Client: One isoleucine on the target, a retrotransposon gag domain-containing protein, lies against two helices of my 68-residue minibinder at once. What surrounds it?

The target: MEHAPKMDWTTDNPAESFKLFSQRIELYFKAKKVPTAEQTTHILLQVGEEGLRRYNSWTLTDDDEQTPAAILKRFREQLEPSENFRVARLKLMAFRQGPSESLDNFVNKCKLQAIKCDFSTEETNERIIELIIANTTDADYQKNLLSQKQVA

The starting binder: RRSKRSQKKYLEAYIKKVEDAVESGDVDEEDFKDLKDLYEKWEDADDDDEEAKKYFKKVLRLYFKLLN

In silico complex, binder last:
């Protein structure tokens, strides 16, 4: 690792490219024993003109937002914001009303999870409606006829 | 399939909540009438009809609009 890695913004998948760049530049810092105080400068030089343009568009107010790790994290989040939402959305889709769970508690649980999903109010309501439909299908009928453990 | 029985429990609970909100003045009677009209259309549709699913969604959408 004789030369600092450079970020390639021209690929079809800049999010994956940055993930690799981030790994390589951290390895470079370790191998060359680059002091933490100098690492931010190295990152900003190696992300190139496009990376610096993005960096300059950010509003950074706290010192803990300007560490080398925080800057790498901010680039990663800018390039992959949908991954966190995708995981949160998958979790919401798996929610089912519990046998003892009231309708109000189920709906509130879904609303709290939907906050993490970056859904509009309308999208949140549509997702909850689809979950209610799923909970009121044939399985619910069979449980109601054969089980005495549900709260009316 | 008995989805309408389960759905009826949900809709009747929501209709009661909107009725209470009308009595408290938080929801006007015209909106409550619209909700009840949609419920009746849902009730009249066959269990396995896409129209039943359509009106079930419309009742819930109006409920969420009226009570958040």
């Amino acid at each position: 690792m004789e030369h600092a890695p450079k970020m390639d913004w021209t690929t079809d998948n800049p999010a994956e490219s940055f993930k690799l760049f981030s790994q390589r530049i951290e390895l470079y810092f370790k191998a060359k024993k680059v002091p933490t105080a100098e690492q931010t400068t190295h990152i900003l030089l190696q992300v190139g003109e496009e990376g610096l343009r993005r960096y300059n568009s950010w509003t950074l107010t706290d010192d803990d937002e300007q560490t080398p790790a925080a800057i790498l994290k901010r680039f990663r989040e800018q390039l992959e914001p949908s991954e966190n939402f995708r995981v949160a959305r998958l979790k919401l889709m798996a929610f089912r009303q519990g046998p003892s769970e009231s309708l109000d508690n189920f709906v509130n649980k879904c609303k709290l999870q939907a906050i993490k999903c970056d859904f509009s109010t309308e999208e949140t309501n549509e997702r909850i409606i689809e979950l209610i439909i799923a909970n009121t299908t044939d399985a619910d009928y069979q449980k109601n006829l054969l089980s005495q453990k549900q709260v009316a | 399939r008995r989805s309408k029985r389960s759905q009826k429990k949900y809709l009747e609970a929501y209709i009661k909540k909107v009725e209470d909100a009308v009595e408290s003045g938080d929801v006007d009677e015209e909106d409550f009438k619209d909700l009840k009209d949609l419920y009746e259309k849902w009730e009249d549709a066959d269990d396995d009809d896409e129209e039943a699913k359509k009106y079930f969604k419309k009742v819930l959408r109006l409920y969420f609009k009226l009570l958040n």

Consultant: That is Ile132, which forms a hydrophobic patch with the target's Leu103, Ile129 and Ile133, bordered by acidic Asp104, Glu126 and Glu130. The binder meets it with helices 1 and 3. Every structure here, and every gain, loss or tie in binding, is computed rather than measured.

Client: Does Y10V, in helix 1, favour or disfavour binding?

Consultant: It is predicted to favour binding. Tyr10 hydrogen-bonds to the target's Gln97 and touches Leu103, Ile132 and Thr136. Valine keeps just Leu103 and Ile132, so a compact hydrophobic group seems to suit this spot. The variant becomes the working design.

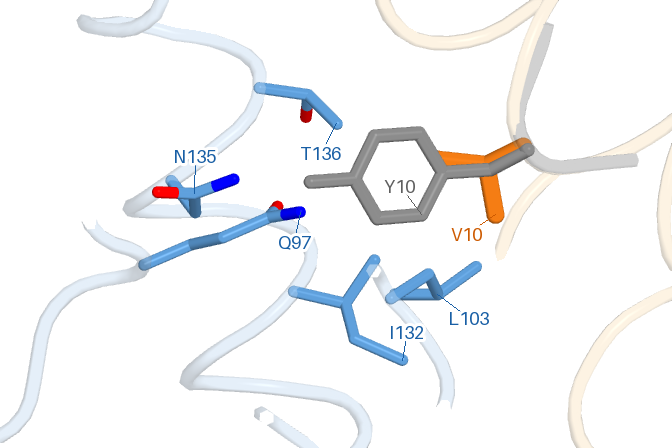
Y10V near target Gln97, Leu103, Ile132 and Thr136, with the old side chain gray, the new one orange and target residues blue. Throughout, dashed lines are the polar contacts of just the one model drawn; the text follows the consensus of the predictions, so the two can differ.

Client: If the working design acquires R5E+Y14H, which way would binding move?

Consultant: Sharply downward, by prediction, and no reliable pose emerges. Arg5 has no stable partner, while Tyr14 rests on the target's Leu103. A smaller, more polar histidine may cover that leucine poorly, but the glutamate could share the blame.

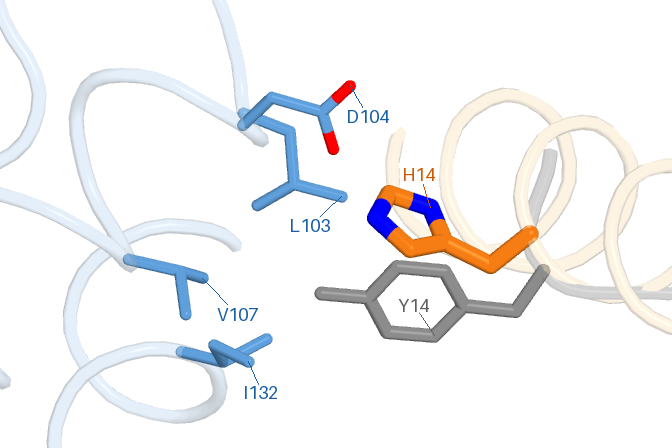
Y14H, overlaid on the earlier pose, near target Leu103, Asp104 and Val107.

Client: How does the F64M variant fare?

Consultant: Worse, in the prediction. Methionine reaches the same target residues from helix 3 as Phe64: Asn125, Ile128 and Ile129. The binder's Lys9 even gains a hold on the target's Leu145. The contacts don't explain the drop, though a flat, rigid ring may fit better than a flexible chain.

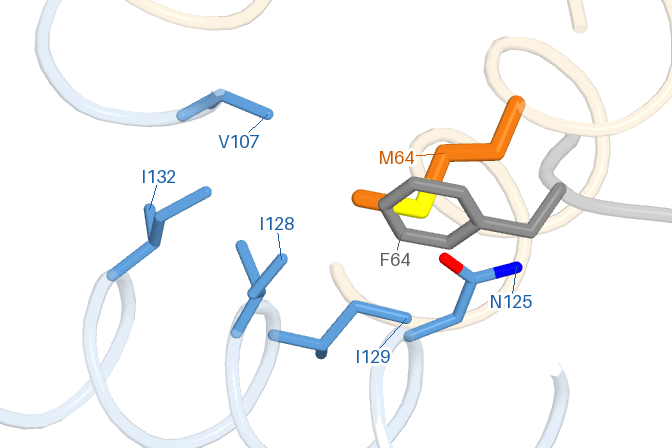
F64M beside target Asn125, Ile128 and Ile129.

Client: What is the expected outcome of A13H+K57R?

Consultant: Improved binding is predicted, so both edits carry forward. Ala13 has no steady contact, whereas histidine lies on the target's Leu103 and hydrogen-bonds to Asp104. Arg57, like the lysine, crosses target Ile129 and Ile133 to form a salt bridge with Glu130. Binder Gln7 loses its hydrogen bond to Thr136. His13 is a plausible source of the gain, but neither edit appears alone.

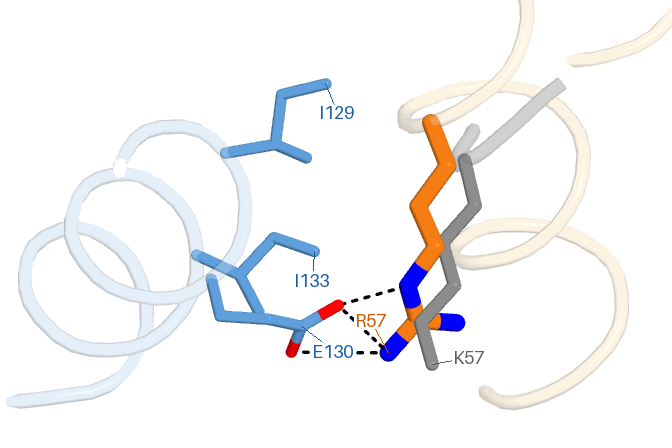
K57R beside target Ile129, Glu130 and Ile133.

Client: Would F64K help or hinder binding?

Consultant: It is predicted to hinder it badly, leaving no trustworthy pose. Lysine presumably brings a charge where the ring covered the target's hydrophobic Ile128 and Ile129.

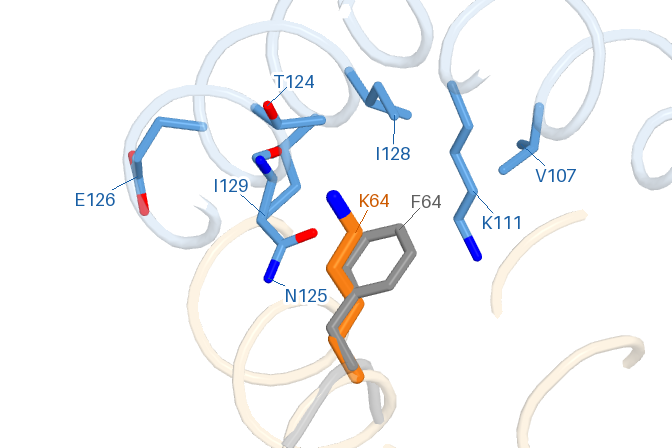
F64K, overlaid on the earlier pose, near target Asn125, Ile128 and Ile129.

Client: Where would R5Y+S6A take binding?

Consultant: Upward, as modelled. Unlike the arginine, Tyr5 settles onto the target's Leu145 and Leu146. Ala6 keeps the serine's contact with target Thr136 and adds Tyr141, while binder Arg2 now meets Gln142. Together they appear to extend the hydrophobic interface, and both join the working design.

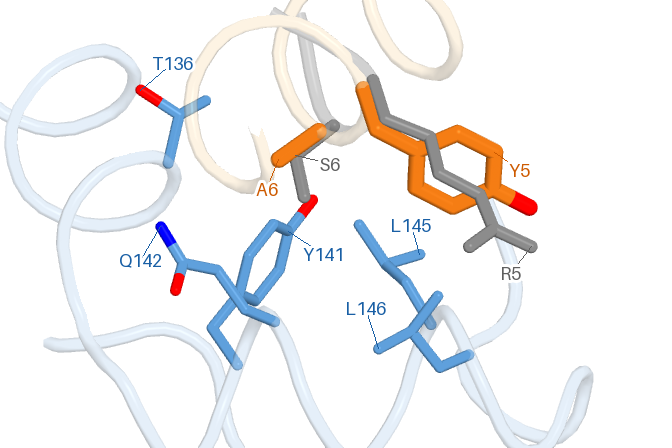
R5Y+S6A near target Thr136, Tyr141, Gln142, Leu145 and Leu146.

Client: How does F64I compare with the working design?

Consultant: It is modelled as far worse, with no dependable pose. Isoleucine is hydrophobic, so that property alone seems insufficient. Its short, branched shape may fail to span the target's Asn125, Ile128 and Ile129 as the ring does.

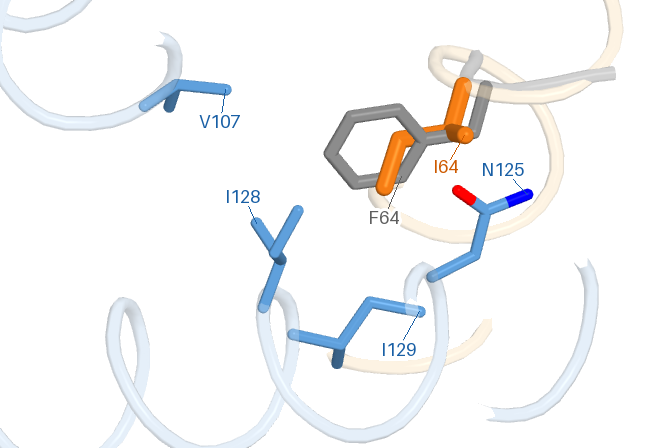
F64I near target Val107, Asn125, Ile128 and Ile129.

Client: What should I expect from A6F+Q7H?

Consultant: Diminished binding is expected. His7 keeps the glutamine's contact with target Thr136 and adds a hydrogen bond. Phe6 leaves Thr136 and Tyr141 for the target's Gln142, Leu145 and Leu146, which the binder's Arg2 and Tyr5 lose. The new ring may be displacing its neighbours.

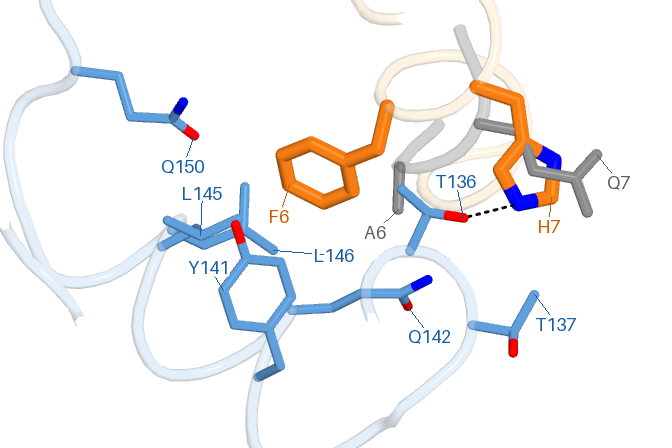
A6F+Q7H near target Thr136, Tyr141, Gln142, Leu145 and Leu146.

Client: Does R2F+F56N favour binding or disfavour it?

Consultant: The prediction strongly disfavours it. Phe2 only grazes the target's Gln142, where arginine made steady contact. Phe56 covers target Ile132 and Ile133, but asparagine merely brushes Ile133 and Thr136. Other contacts shift, with binder Val10 slipping off Ile132. I suspect the polar replacement at the patch's centre, though the edits aren't separated.

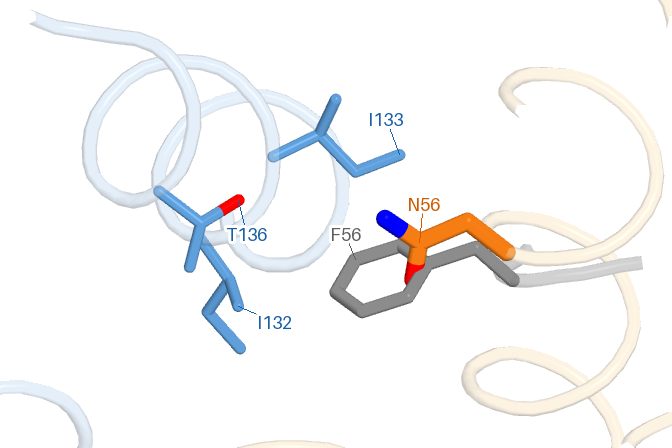
F56N beside target Ile132, Ile133 and Thr136.

Client: With R2E, which way would binding go?

Consultant: Probably nowhere; it is computed to stay flat. Glutamate touches the target's Gln142 as arginine does, suggesting that the sign of the charge matters little here. The working design keeps Arg2.

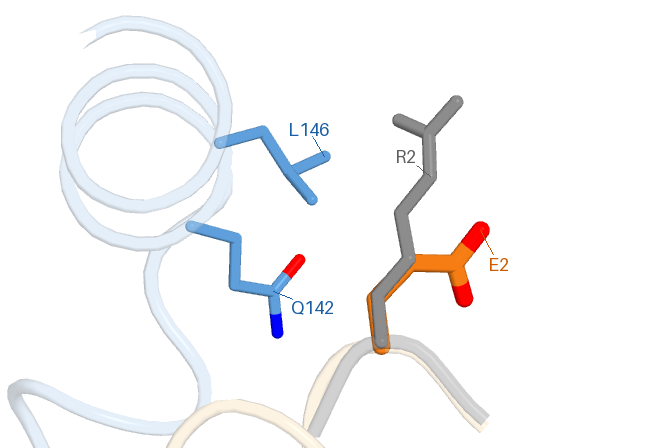
R2E near target Gln142 and Leu146.

Client: How does S3Q+L60M fare?

Consultant: About equally, by prediction, so it isn't adopted. Ser3 only skims the target, while glutamine reaches its Thr137. Met60 keeps the leucine's contact with target Ile129 but loses Ile132. The edits may each be neutral, or may cancel.

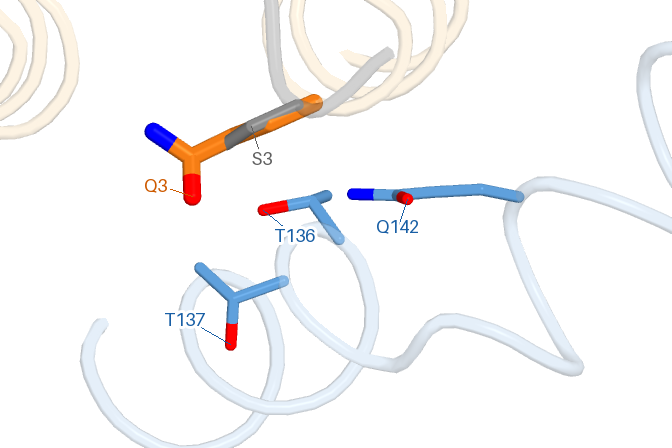
S3Q near target Thr136, Thr137 and Gln142.

Client: What is the likely result of S3Q+A6F?

Consultant: The predicted result is weaker binding. Gln3 again reaches the target's Thr137. Phe6 keeps Thr136 but trades Tyr141 for Gln142, Leu145 and Leu146, while binder Arg2 loses Gln142 and Tyr5 loses Leu145. The recurring pattern suggests crowding at position 6.

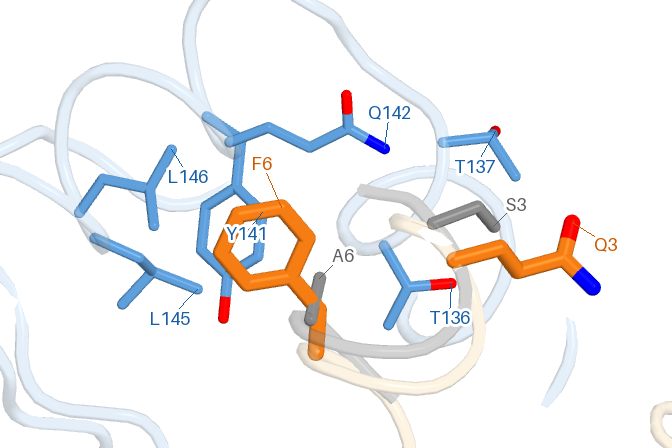
S3Q+A6F near target Thr136, Thr137, Gln142, Leu145 and Leu146.

Client: Does E50R, in helix 3, favour or disfavour binding?

Consultant: It is expected to do neither. Glutamate and arginine both lack a steady target contact here, which probably explains the indifference. Glu50 stays.

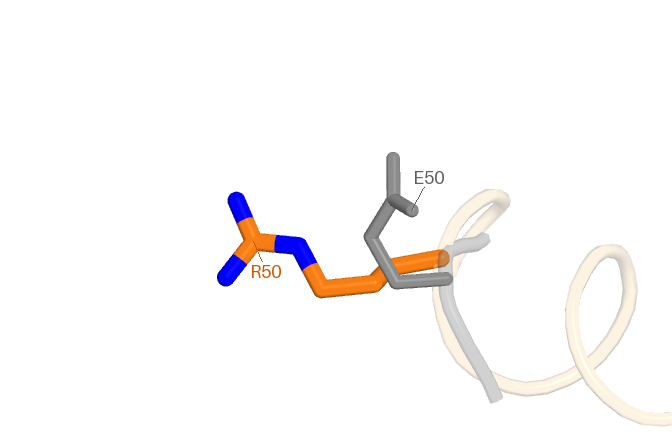
E50R, with no target residue close enough to draw.

Client: Suppose the working design takes on Y5W+A6K. Where does binding move?

Consultant: Downward, in the prediction. Tryptophan loses the tyrosine's hold on the target's Leu145 and Leu146, and Lys6 keeps Thr136 but not Tyr141. Binder Arg2 also leaves Gln142, although Gln7 regains its hydrogen bond to Thr136. Either larger side chain could be spoiling the fit.

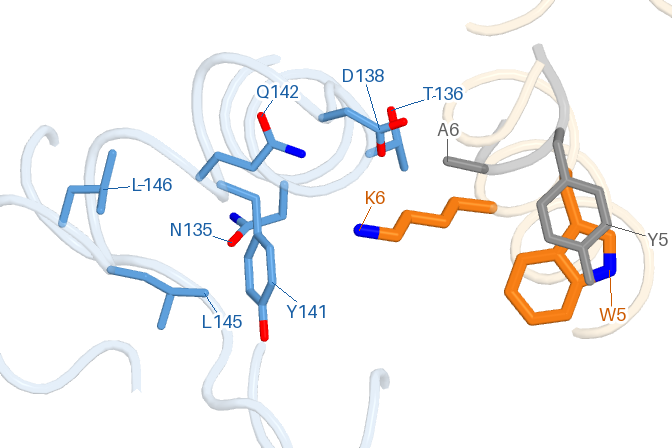
Y5W+A6K near target Thr136, Tyr141, Leu145 and Leu146.

Client: How does the R2Y+K17A variant compare?

Consultant: It is predicted to fare worse. Tyr2 loses the arginine's contact with target Gln142, Ala17 cannot form the lysine's salt bridge with Asp104, and binder Tyr5 slips off Leu146. The missing charge pair is a plausible cause, but it isn't isolated.

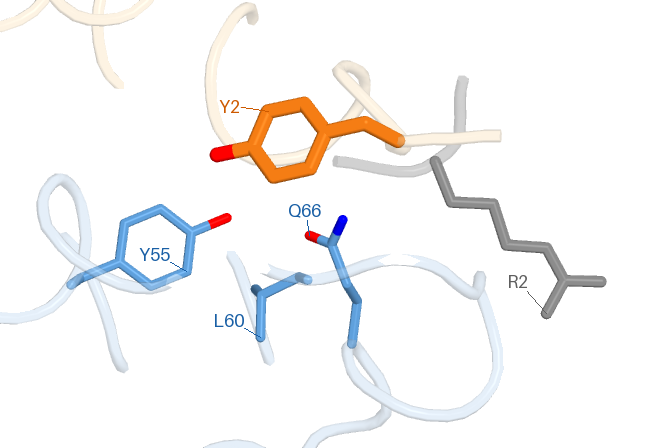
R2Y, with the old binder overlaid on the new pose, near target Tyr55, Leu60 and Gln66.

Client: What is the expected outcome of V10M+K17N?

Consultant: Much diminished binding is predicted, and the pose becomes unreliable. Methionine may be a poor match for valine's place against the target's Leu103 and Ile132, and neutral asparagine cannot make a salt bridge with Asp104. Either could be responsible.

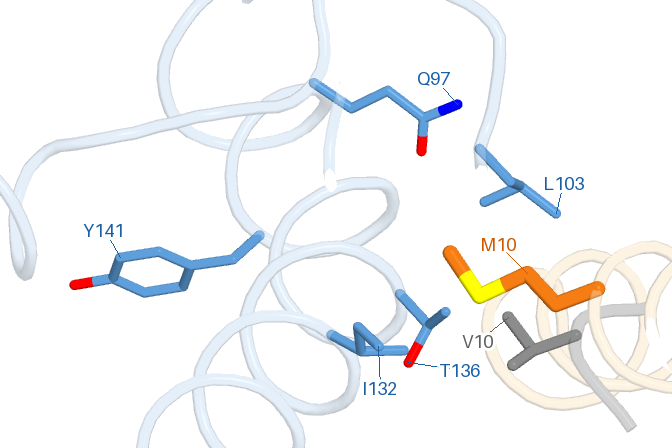
V10M near target Gln97, Leu103, Ile132 and Thr136.

Client: Which design comes out best overall?

Consultant: The one carrying R5Y+S6A+Y10V+A13H+K57R. It is predicted to bind far better than the start, with a confidently modelled interface.

Its sequence: RRSKYAQKKVLEHYIKKVEDAVESGDVDEEDFKDLKDLYEKWEDADDDDEEAKKYFRKVLRLYFKLLN

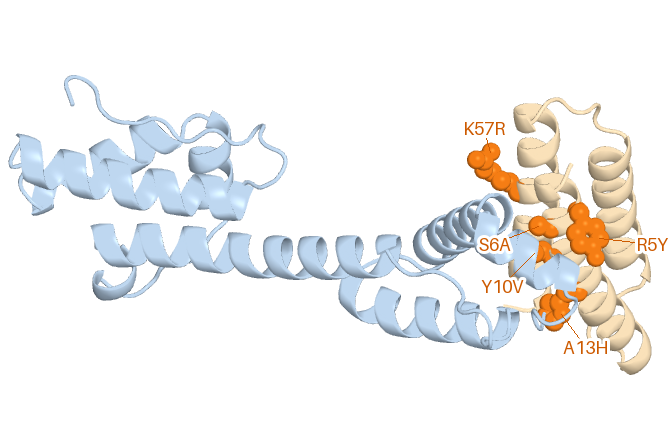
The final complex, with the target pale blue, the binder pale orange and the changed side chains as orange spheres.

Client: So what does this target want from a binder?

Consultant: The predictions favour hydrophobic cover for its central patch. From helix 3, that means Phe64 on target Ile128 and Ile129, Phe56 on Ile132 and Ile133, and leucine, or perhaps methionine, at 60. From helix 1, it means compact Val10 on target Leu103 and Ile132, Tyr14 on Leu103, and Tyr5 on Leu145 and Leu146, with little Ala6 alongside.

Around the rim, the favoured design meets the target's acids with polar or positive side chains: His13 and Lys17 for Asp104, Arg57 for Glu130, and Arg61 for Glu126. Position 50 tolerates charge reversal, as does position 2.

The clearest predicted liability is replacing Phe64, especially with lysine or isoleucine. On the weaker evidence of paired edits, the predictions also argue against bulk at 6, smaller polar residues at 14 or 56, and removing the positive charge at 17.